# A nanobody's interface with a RelE/ParE family toxin

The target was a RelE/ParE family toxin from a type II toxin-antitoxin system of Hyphomicrobiales. Its binding site combined a helical face with the edge of a neighbouring strand.

Target sequence: MKLRFTPRAVESIAAIADYIRLHNPAAAQRVRAAIYASLQDIVLFPNVGRPQRTKGVRKFVTPRYSYLIYYTVDDAANEIVILSVRHPAQEREHDDA

Starting nanobody: QVQLVESGGGLVQAGGSLRLSCAASGSTSSIKLMGWYRQAPGKQRELVAAIDTDGTTNYGDFVKGRFTISRGNAKNTVYLQMNSLSVEDTAVYYCAALSITPSGRGAVYWGQGTQVTVSS

Residues are numbered sequentially along each chain, not by an antibody scheme. All structures and shifts in binding were computed, and none was checked by experiment.

At the start, the nanobody's CDR3 loop ran beside the target's strand at L3, R4 and F5. CDR1 rested on the target's helix around Y36, CDR2 lay near target R32, and the framework covered target L44 and F45. Each trial made a change to the incumbent, the best binder so far, and was judged against it.

## CDR3 between the strand and the helix

Trial 1 made the change L98->V, shortening a leucine that lay against target Y36, L39 and Q40. When it was introduced, the prediction was for far looser binding, and the starting design stayed. The variant could not be placed reliably on the target. Valine is also hydrophobic, but it branches closer to the backbone and may have lacked the reach to fill this space.

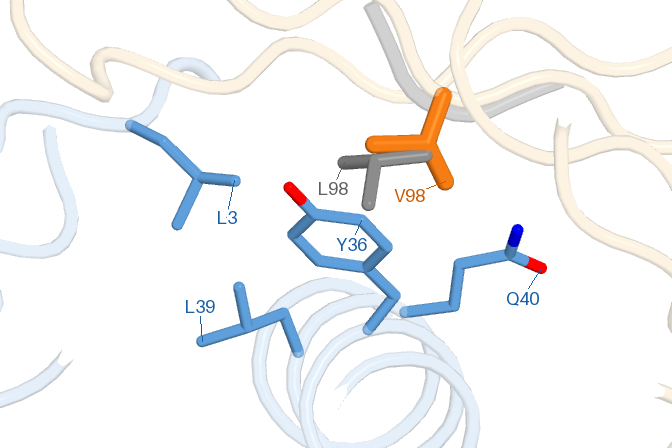
L98->V laid onto the earlier design's pose, with the old side chain in gray, the new one in orange, and target L3, Y36, L39 and Q40 in blue. Each close-up shows one of several predicted models, with close polar atoms joined by dashes; the text goes by what most predictions agree on, which may be fewer bonds.

Trial 2, V108->L, lengthened a side chain that touched target Q40 and V43. With this change applied, predicted binding was greatly reduced, and valine was kept. No trustworthy arrangement of the complex emerged, so it is only an inference that leucine was too long for a snug spot against the helix.

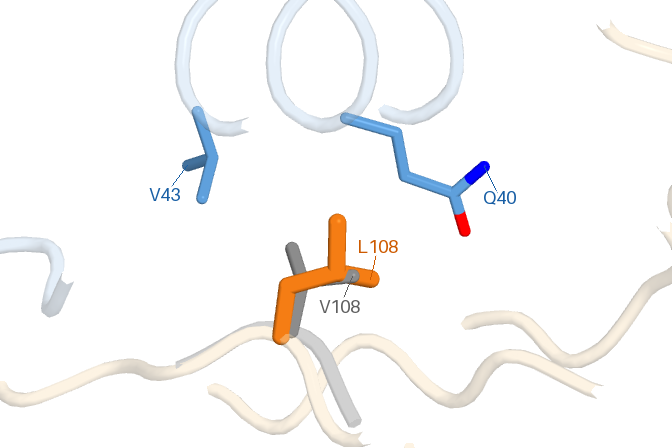
V108->L beside target Q40 and V43.

Trial 3, R105->E, reversed a charge. The arginine formed a salt bridge with target E79 while lying against the similarly charged target R4. The model suggested that the change left affinity lower than before, and it was dropped. Glutamate only grazed target L3 and did not pair with R4. Losing the bridge and the packing probably cost more than removing the repulsion saved.

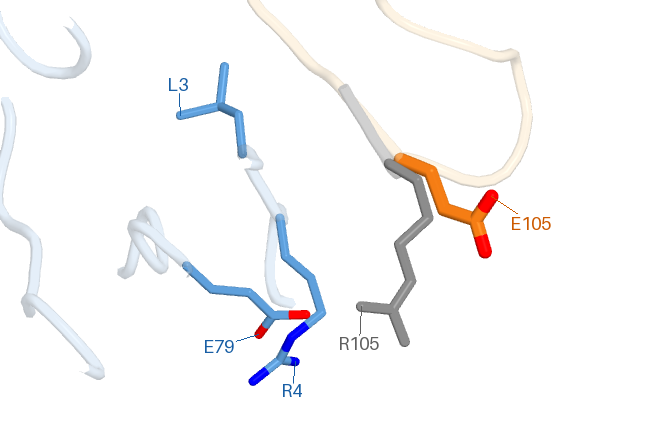
R105->E with target L3, R4 and E79.

Trial 4, G104->D, replaced a glycine whose backbone was hydrogen-bonded to that of target F5. Introducing aspartate gave far looser binding in the prediction, so the incumbent stood. The variant had no dependable binding geometry. A carboxylate is costly to take out of water, and the nearby side chains of target F5 and V10 presumably offered it no compensation.

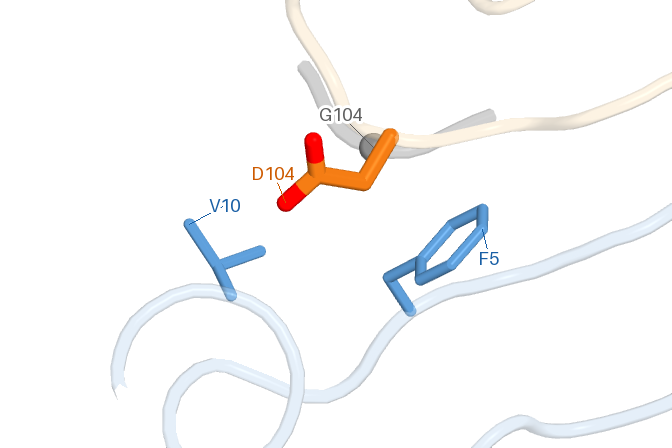
G104->D laid onto the earlier design's pose, near target F5 and V10.

Trial 5, G106->A, added a methyl group where the binder's backbone was hydrogen-bonded to the backbone of target L3. With alanine in place, binding was expected to be sharply reduced, and the change was discarded. The model could not settle on a complex. Possibly there was no room for a side chain, or the loop needed a backbone shape that glycine adopts most easily.

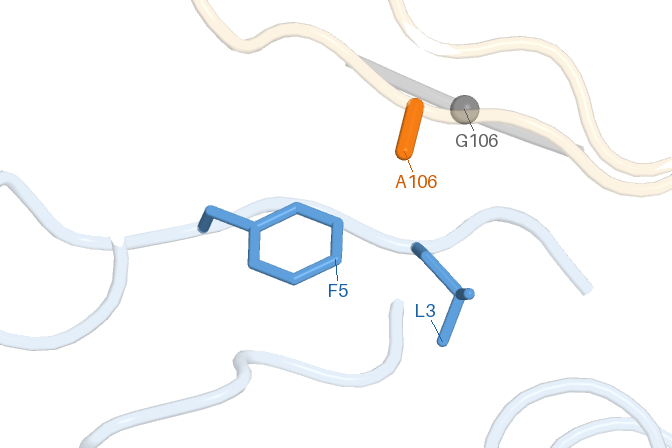
G106->A next to target L3 and F5.

Trial 6, G104->F, returned to the glycine paired with the backbone of target F5. The model suggested that this left affinity higher than before, and the variant became the incumbent. Phenylalanine preserved the backbone bond and settled against target F5 and V10, while binder T56 gained a hydrogen bond to target Q29. Position 104 evidently had room, which suggests that aspartate had suffered for its charge in a hydrophobic patch.

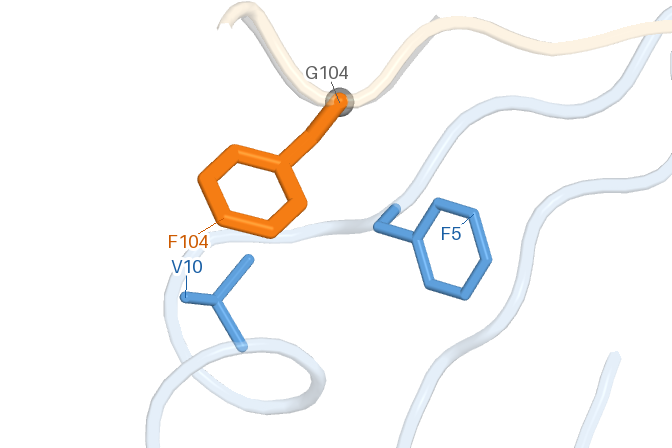
G104->F with target F5 and V10.

## Around target Q40 and the edges of the site

Trial 7, A96->N, altered an alanine at the base of CDR3 that only just reached target Q40. Once asparagine was introduced, the computed binding was tighter, and N96 was carried forward with F104. The new amide formed a hydrogen bond with target Q40, a plausible source of the gain. Elsewhere, binder Y37 stopped packing against that glutamine, and target Q29 traded its packing and hydrogen bond with binder T56 for packing with binder D54.

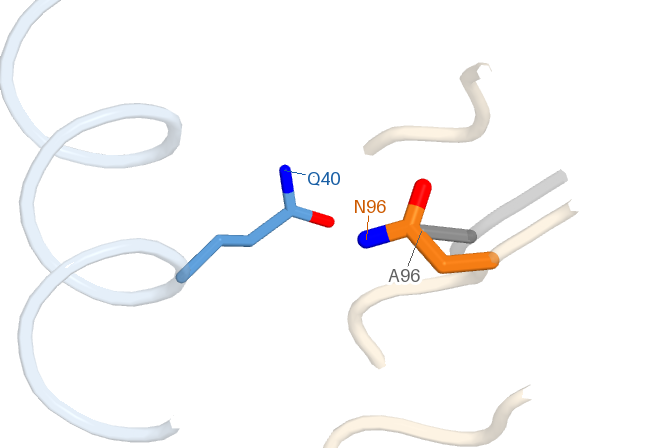
A96->N beside target Q40.

Trial 8, D54->E, extended a CDR2 aspartate that touched target Q29 and formed a salt bridge with target R32. With the change applied, predicted binding was roughly maintained, and the incumbent kept D54. Glutamate made only glancing contact with either residue. This bridge may have mattered little, perhaps because binder D52 also paired with target R32.

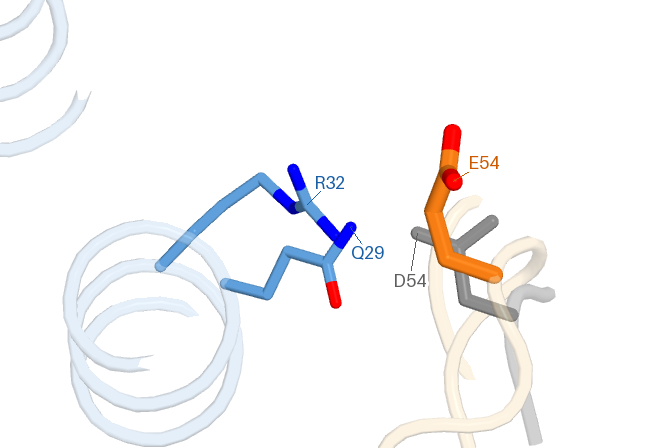
D54->E with target Q29 and R32.

Trial 9, F104->M, exchanged the ring lying on target F5 and V10 for a flexible chain. The model suggested that affinity stayed about where it was, and F104 remained. Methionine covered the same residues and kept the backbone bond to target F5, although binder D54 no longer packed against target Q29. The patch seemed to favor hydrophobic cover without requiring an aromatic ring.

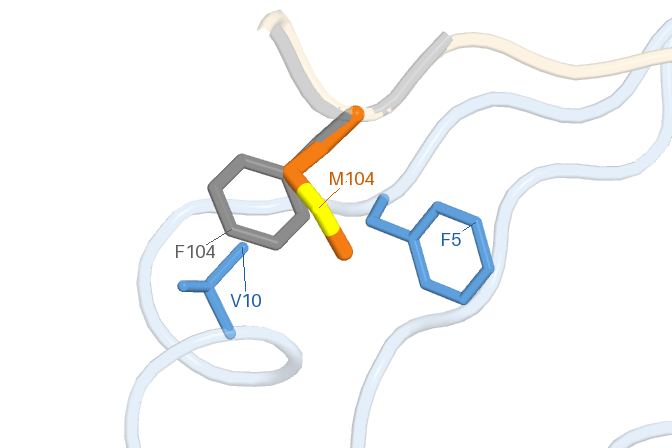
F104->M with target F5 and V10.

Trial 10, K32->Q, removed the charge from a CDR1 lysine resting on target Y36. With glutamine introduced, the prediction showed looser binding, so lysine stayed. Glutamine still lay against the same tyrosine, and the contacts did not explain the loss. Lysine's charge or longer chain may have helped.

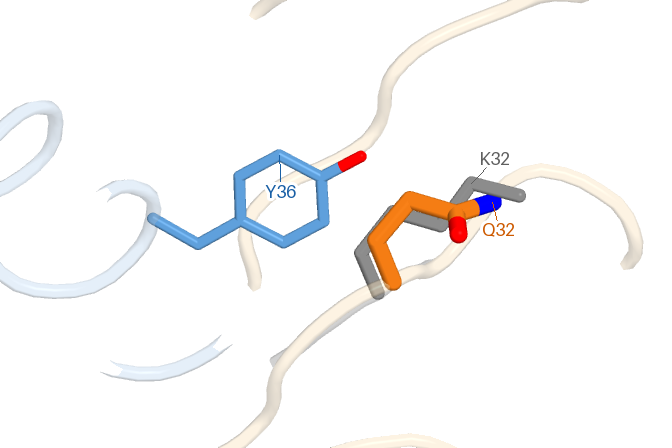
K32->Q beside target Y36.

Trial 11, A97->S, added a hydroxyl to a CDR3 residue that skimmed target Q40. With serine in place, binding was expected to be largely maintained, and the change was not adopted. Serine likewise only skimmed Q40, and the packing of binder D54 on target Q29 lapsed. Unlike N96 next door in the binder, this polar group found no hydrogen bond to the target, which may be why it added nothing.

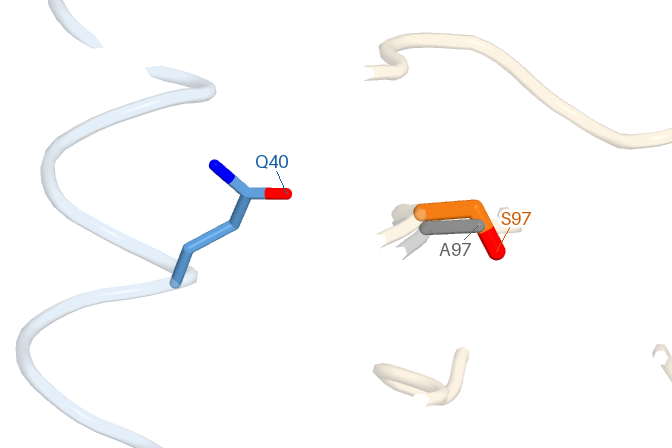
A97->S near target Q40.

Trial 12, L33->W, enlarged a CDR1 leucine that sat on target Y36, A37 and Q40. The model put affinity lower than before, and leucine was retained. Tryptophan touched the same residues, and binder V108 even gained a backbone hydrogen bond with target M1. The contacts alone gave no reason for the decline, though the large ring may have fitted awkwardly against the helix.

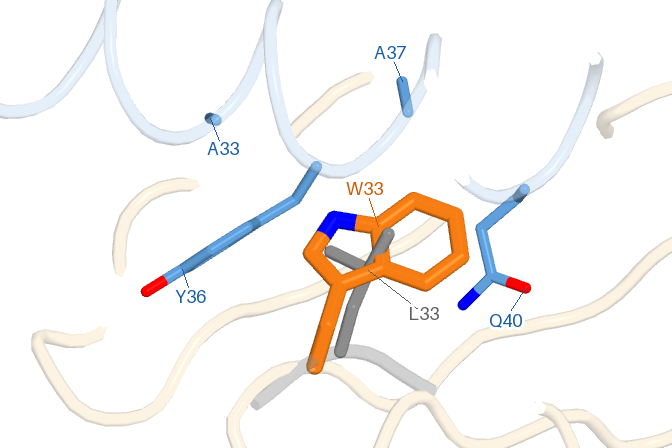
L33->W among target A33, Y36, A37 and Q40.

## The helix's alanine patch and the strand edge

Trial 13, N58->L, replaced a CDR2 asparagine that by then had only slight contact with target A37. When leucine was introduced, the predicted binding was far tighter, and L58 joined N96 and F104 in the incumbent. Leucine lay across target A33 and A34, whose methyl groups probably suited a hydrocarbon better than an amide. Binder Y37 also gained a hydrogen bond to target Q40, binder D61 recovered its initial salt bridge with target R64, and binder L33 ceased packing against target Q40.

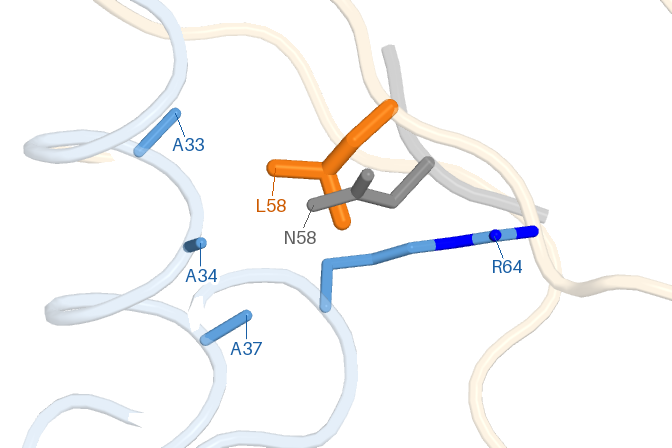
N58->L with target A33, A34, A37 and R64.

Trial 14, G106->F, put a ring on the glycine bonded to the backbone of target L3. With this applied, modelled binding was greatly reduced, and the incumbent was unchanged. No reliable placement was found. Since both a small and a large side chain had fared badly, the position probably depended on glycine's compactness or backbone freedom.

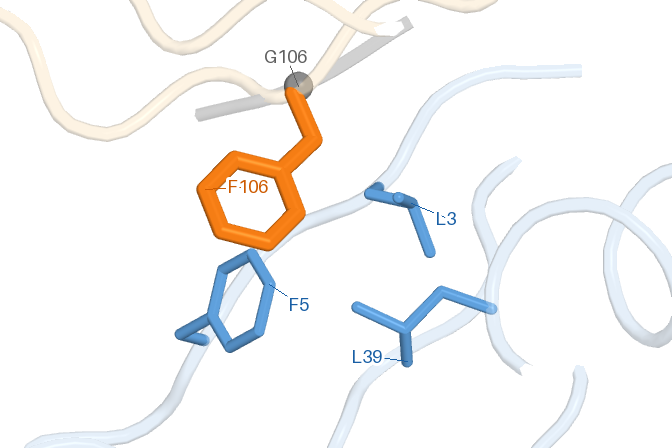
G106->F laid onto the earlier design's pose, near target L3, F5 and L39.

Trial 15, L58->Y, replaced the leucine covering target A33 and A34. The model suggested that this left affinity about where it was, so L58 stayed. Tyrosine rested instead on target A34, A37 and R64. Its ring apparently supplied comparable nonpolar surface, and the site seemed open enough for either shape.

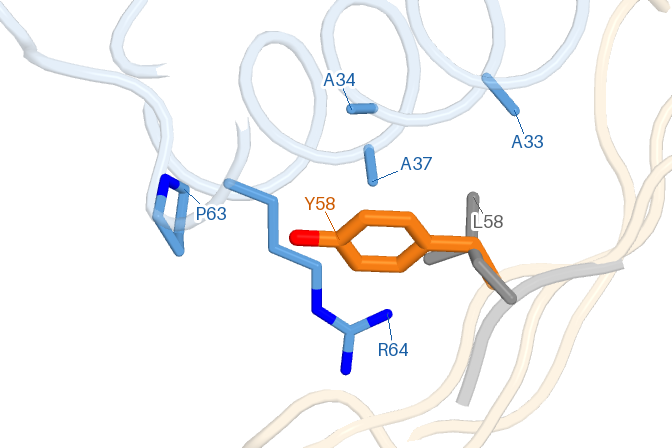
L58->Y with target A33, A34, A37, P63 and R64.

Trial 16, T56->V, swapped a hydroxyl for a methyl on a CDR2 residue touching target R30. On introducing it, the computed binding held about steady, and threonine was kept. Valine contacted target Q29, R30 and A33, but the salt bridge between binder D61 and target R64 disappeared. These effects may have cancelled, or both may have been small.

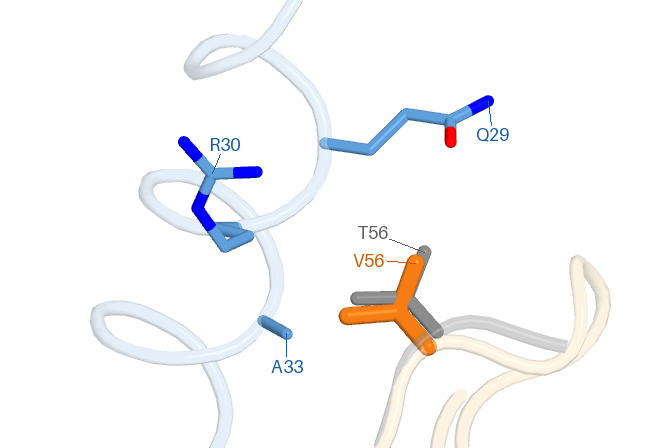
T56->V beside target Q29, R30 and A33.

Trial 17, L33->Y, revisited the CDR1 leucine, which now lay on target Y36 and A37. With tyrosine in place, predicted binding was severely reduced, and the change was rejected. The ring met target A33, Y36 and Q40. Binder Y37 gained a hydrogen bond to the backbone of target A37, but lost its bond to target Q40 and its packing on target L44. Binder I100 also came away from target Y36. As with tryptophan, a bulky aromatic probably disturbed how the binder sat on the helix.

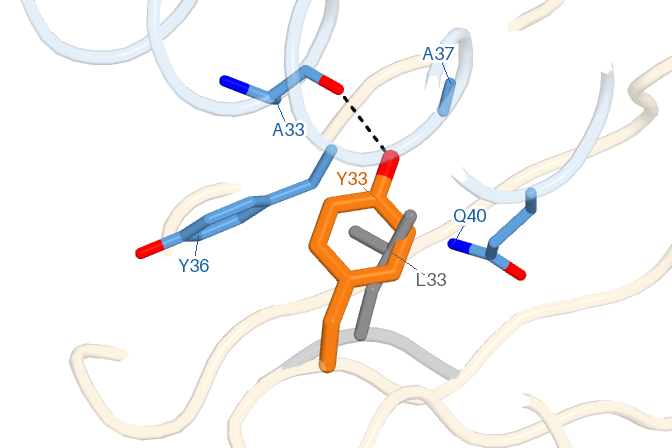
L33->Y among target A33, Y36, A37 and Q40.

## The interface as a whole

The best design came from trial 13 and carried A96->N + G104->F + N58->L. It was predicted to bind far more tightly than the starting nanobody, and its interface was modelled with confidence.

Final nanobody: QVQLVESGGGLVQAGGSLRLSCAASGSTSSIKLMGWYRQAPGKQRELVAAIDTDGTTLYGDFVKGRFTISRGNAKNTVYLQMNSLSVEDTAVYYCNALSITPSFRGAVYWGQGTQVTVSS

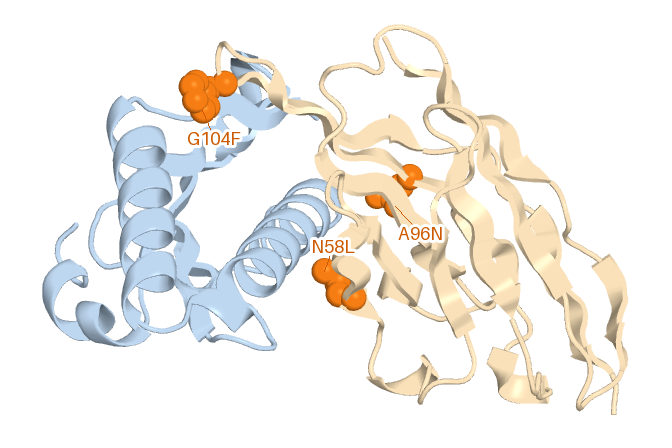
The final complex, with the target in pale blue, the binder in pale orange, and the side chains that differ from the start as orange spheres.

Along the target's strand, the predictions favored a CDR3 that paired its backbone with target L3 and F5. That meant glycine at binder position 106, a hydrophobic side chain such as phenylalanine or methionine at 104, and arginine at 105 to reach target E79.

On the helix, they favored closely fitted aliphatic residues at binder L33, L98 and V108, lysine at 32, asparagine at 96 to bond with target Q40, and leucine or tyrosine at 58 to cover the target's alanines. Binder positions 54, 56 and 97 tolerated the conservative changes tried. The binder's Y37, Q44, R45, D52, D61, I100 and W110 also contacted the target, but were never varied.

The predictions argued against either side chain tried at binder position 106, negative charge at 104 or 105, glutamine at 32, large aromatics at 33, and a shorter residue at 98 or a longer one at 108. They favored preserving the fit in those places while adding nonpolar cover at 58 and 104 and a hydrogen-bonding partner at 96.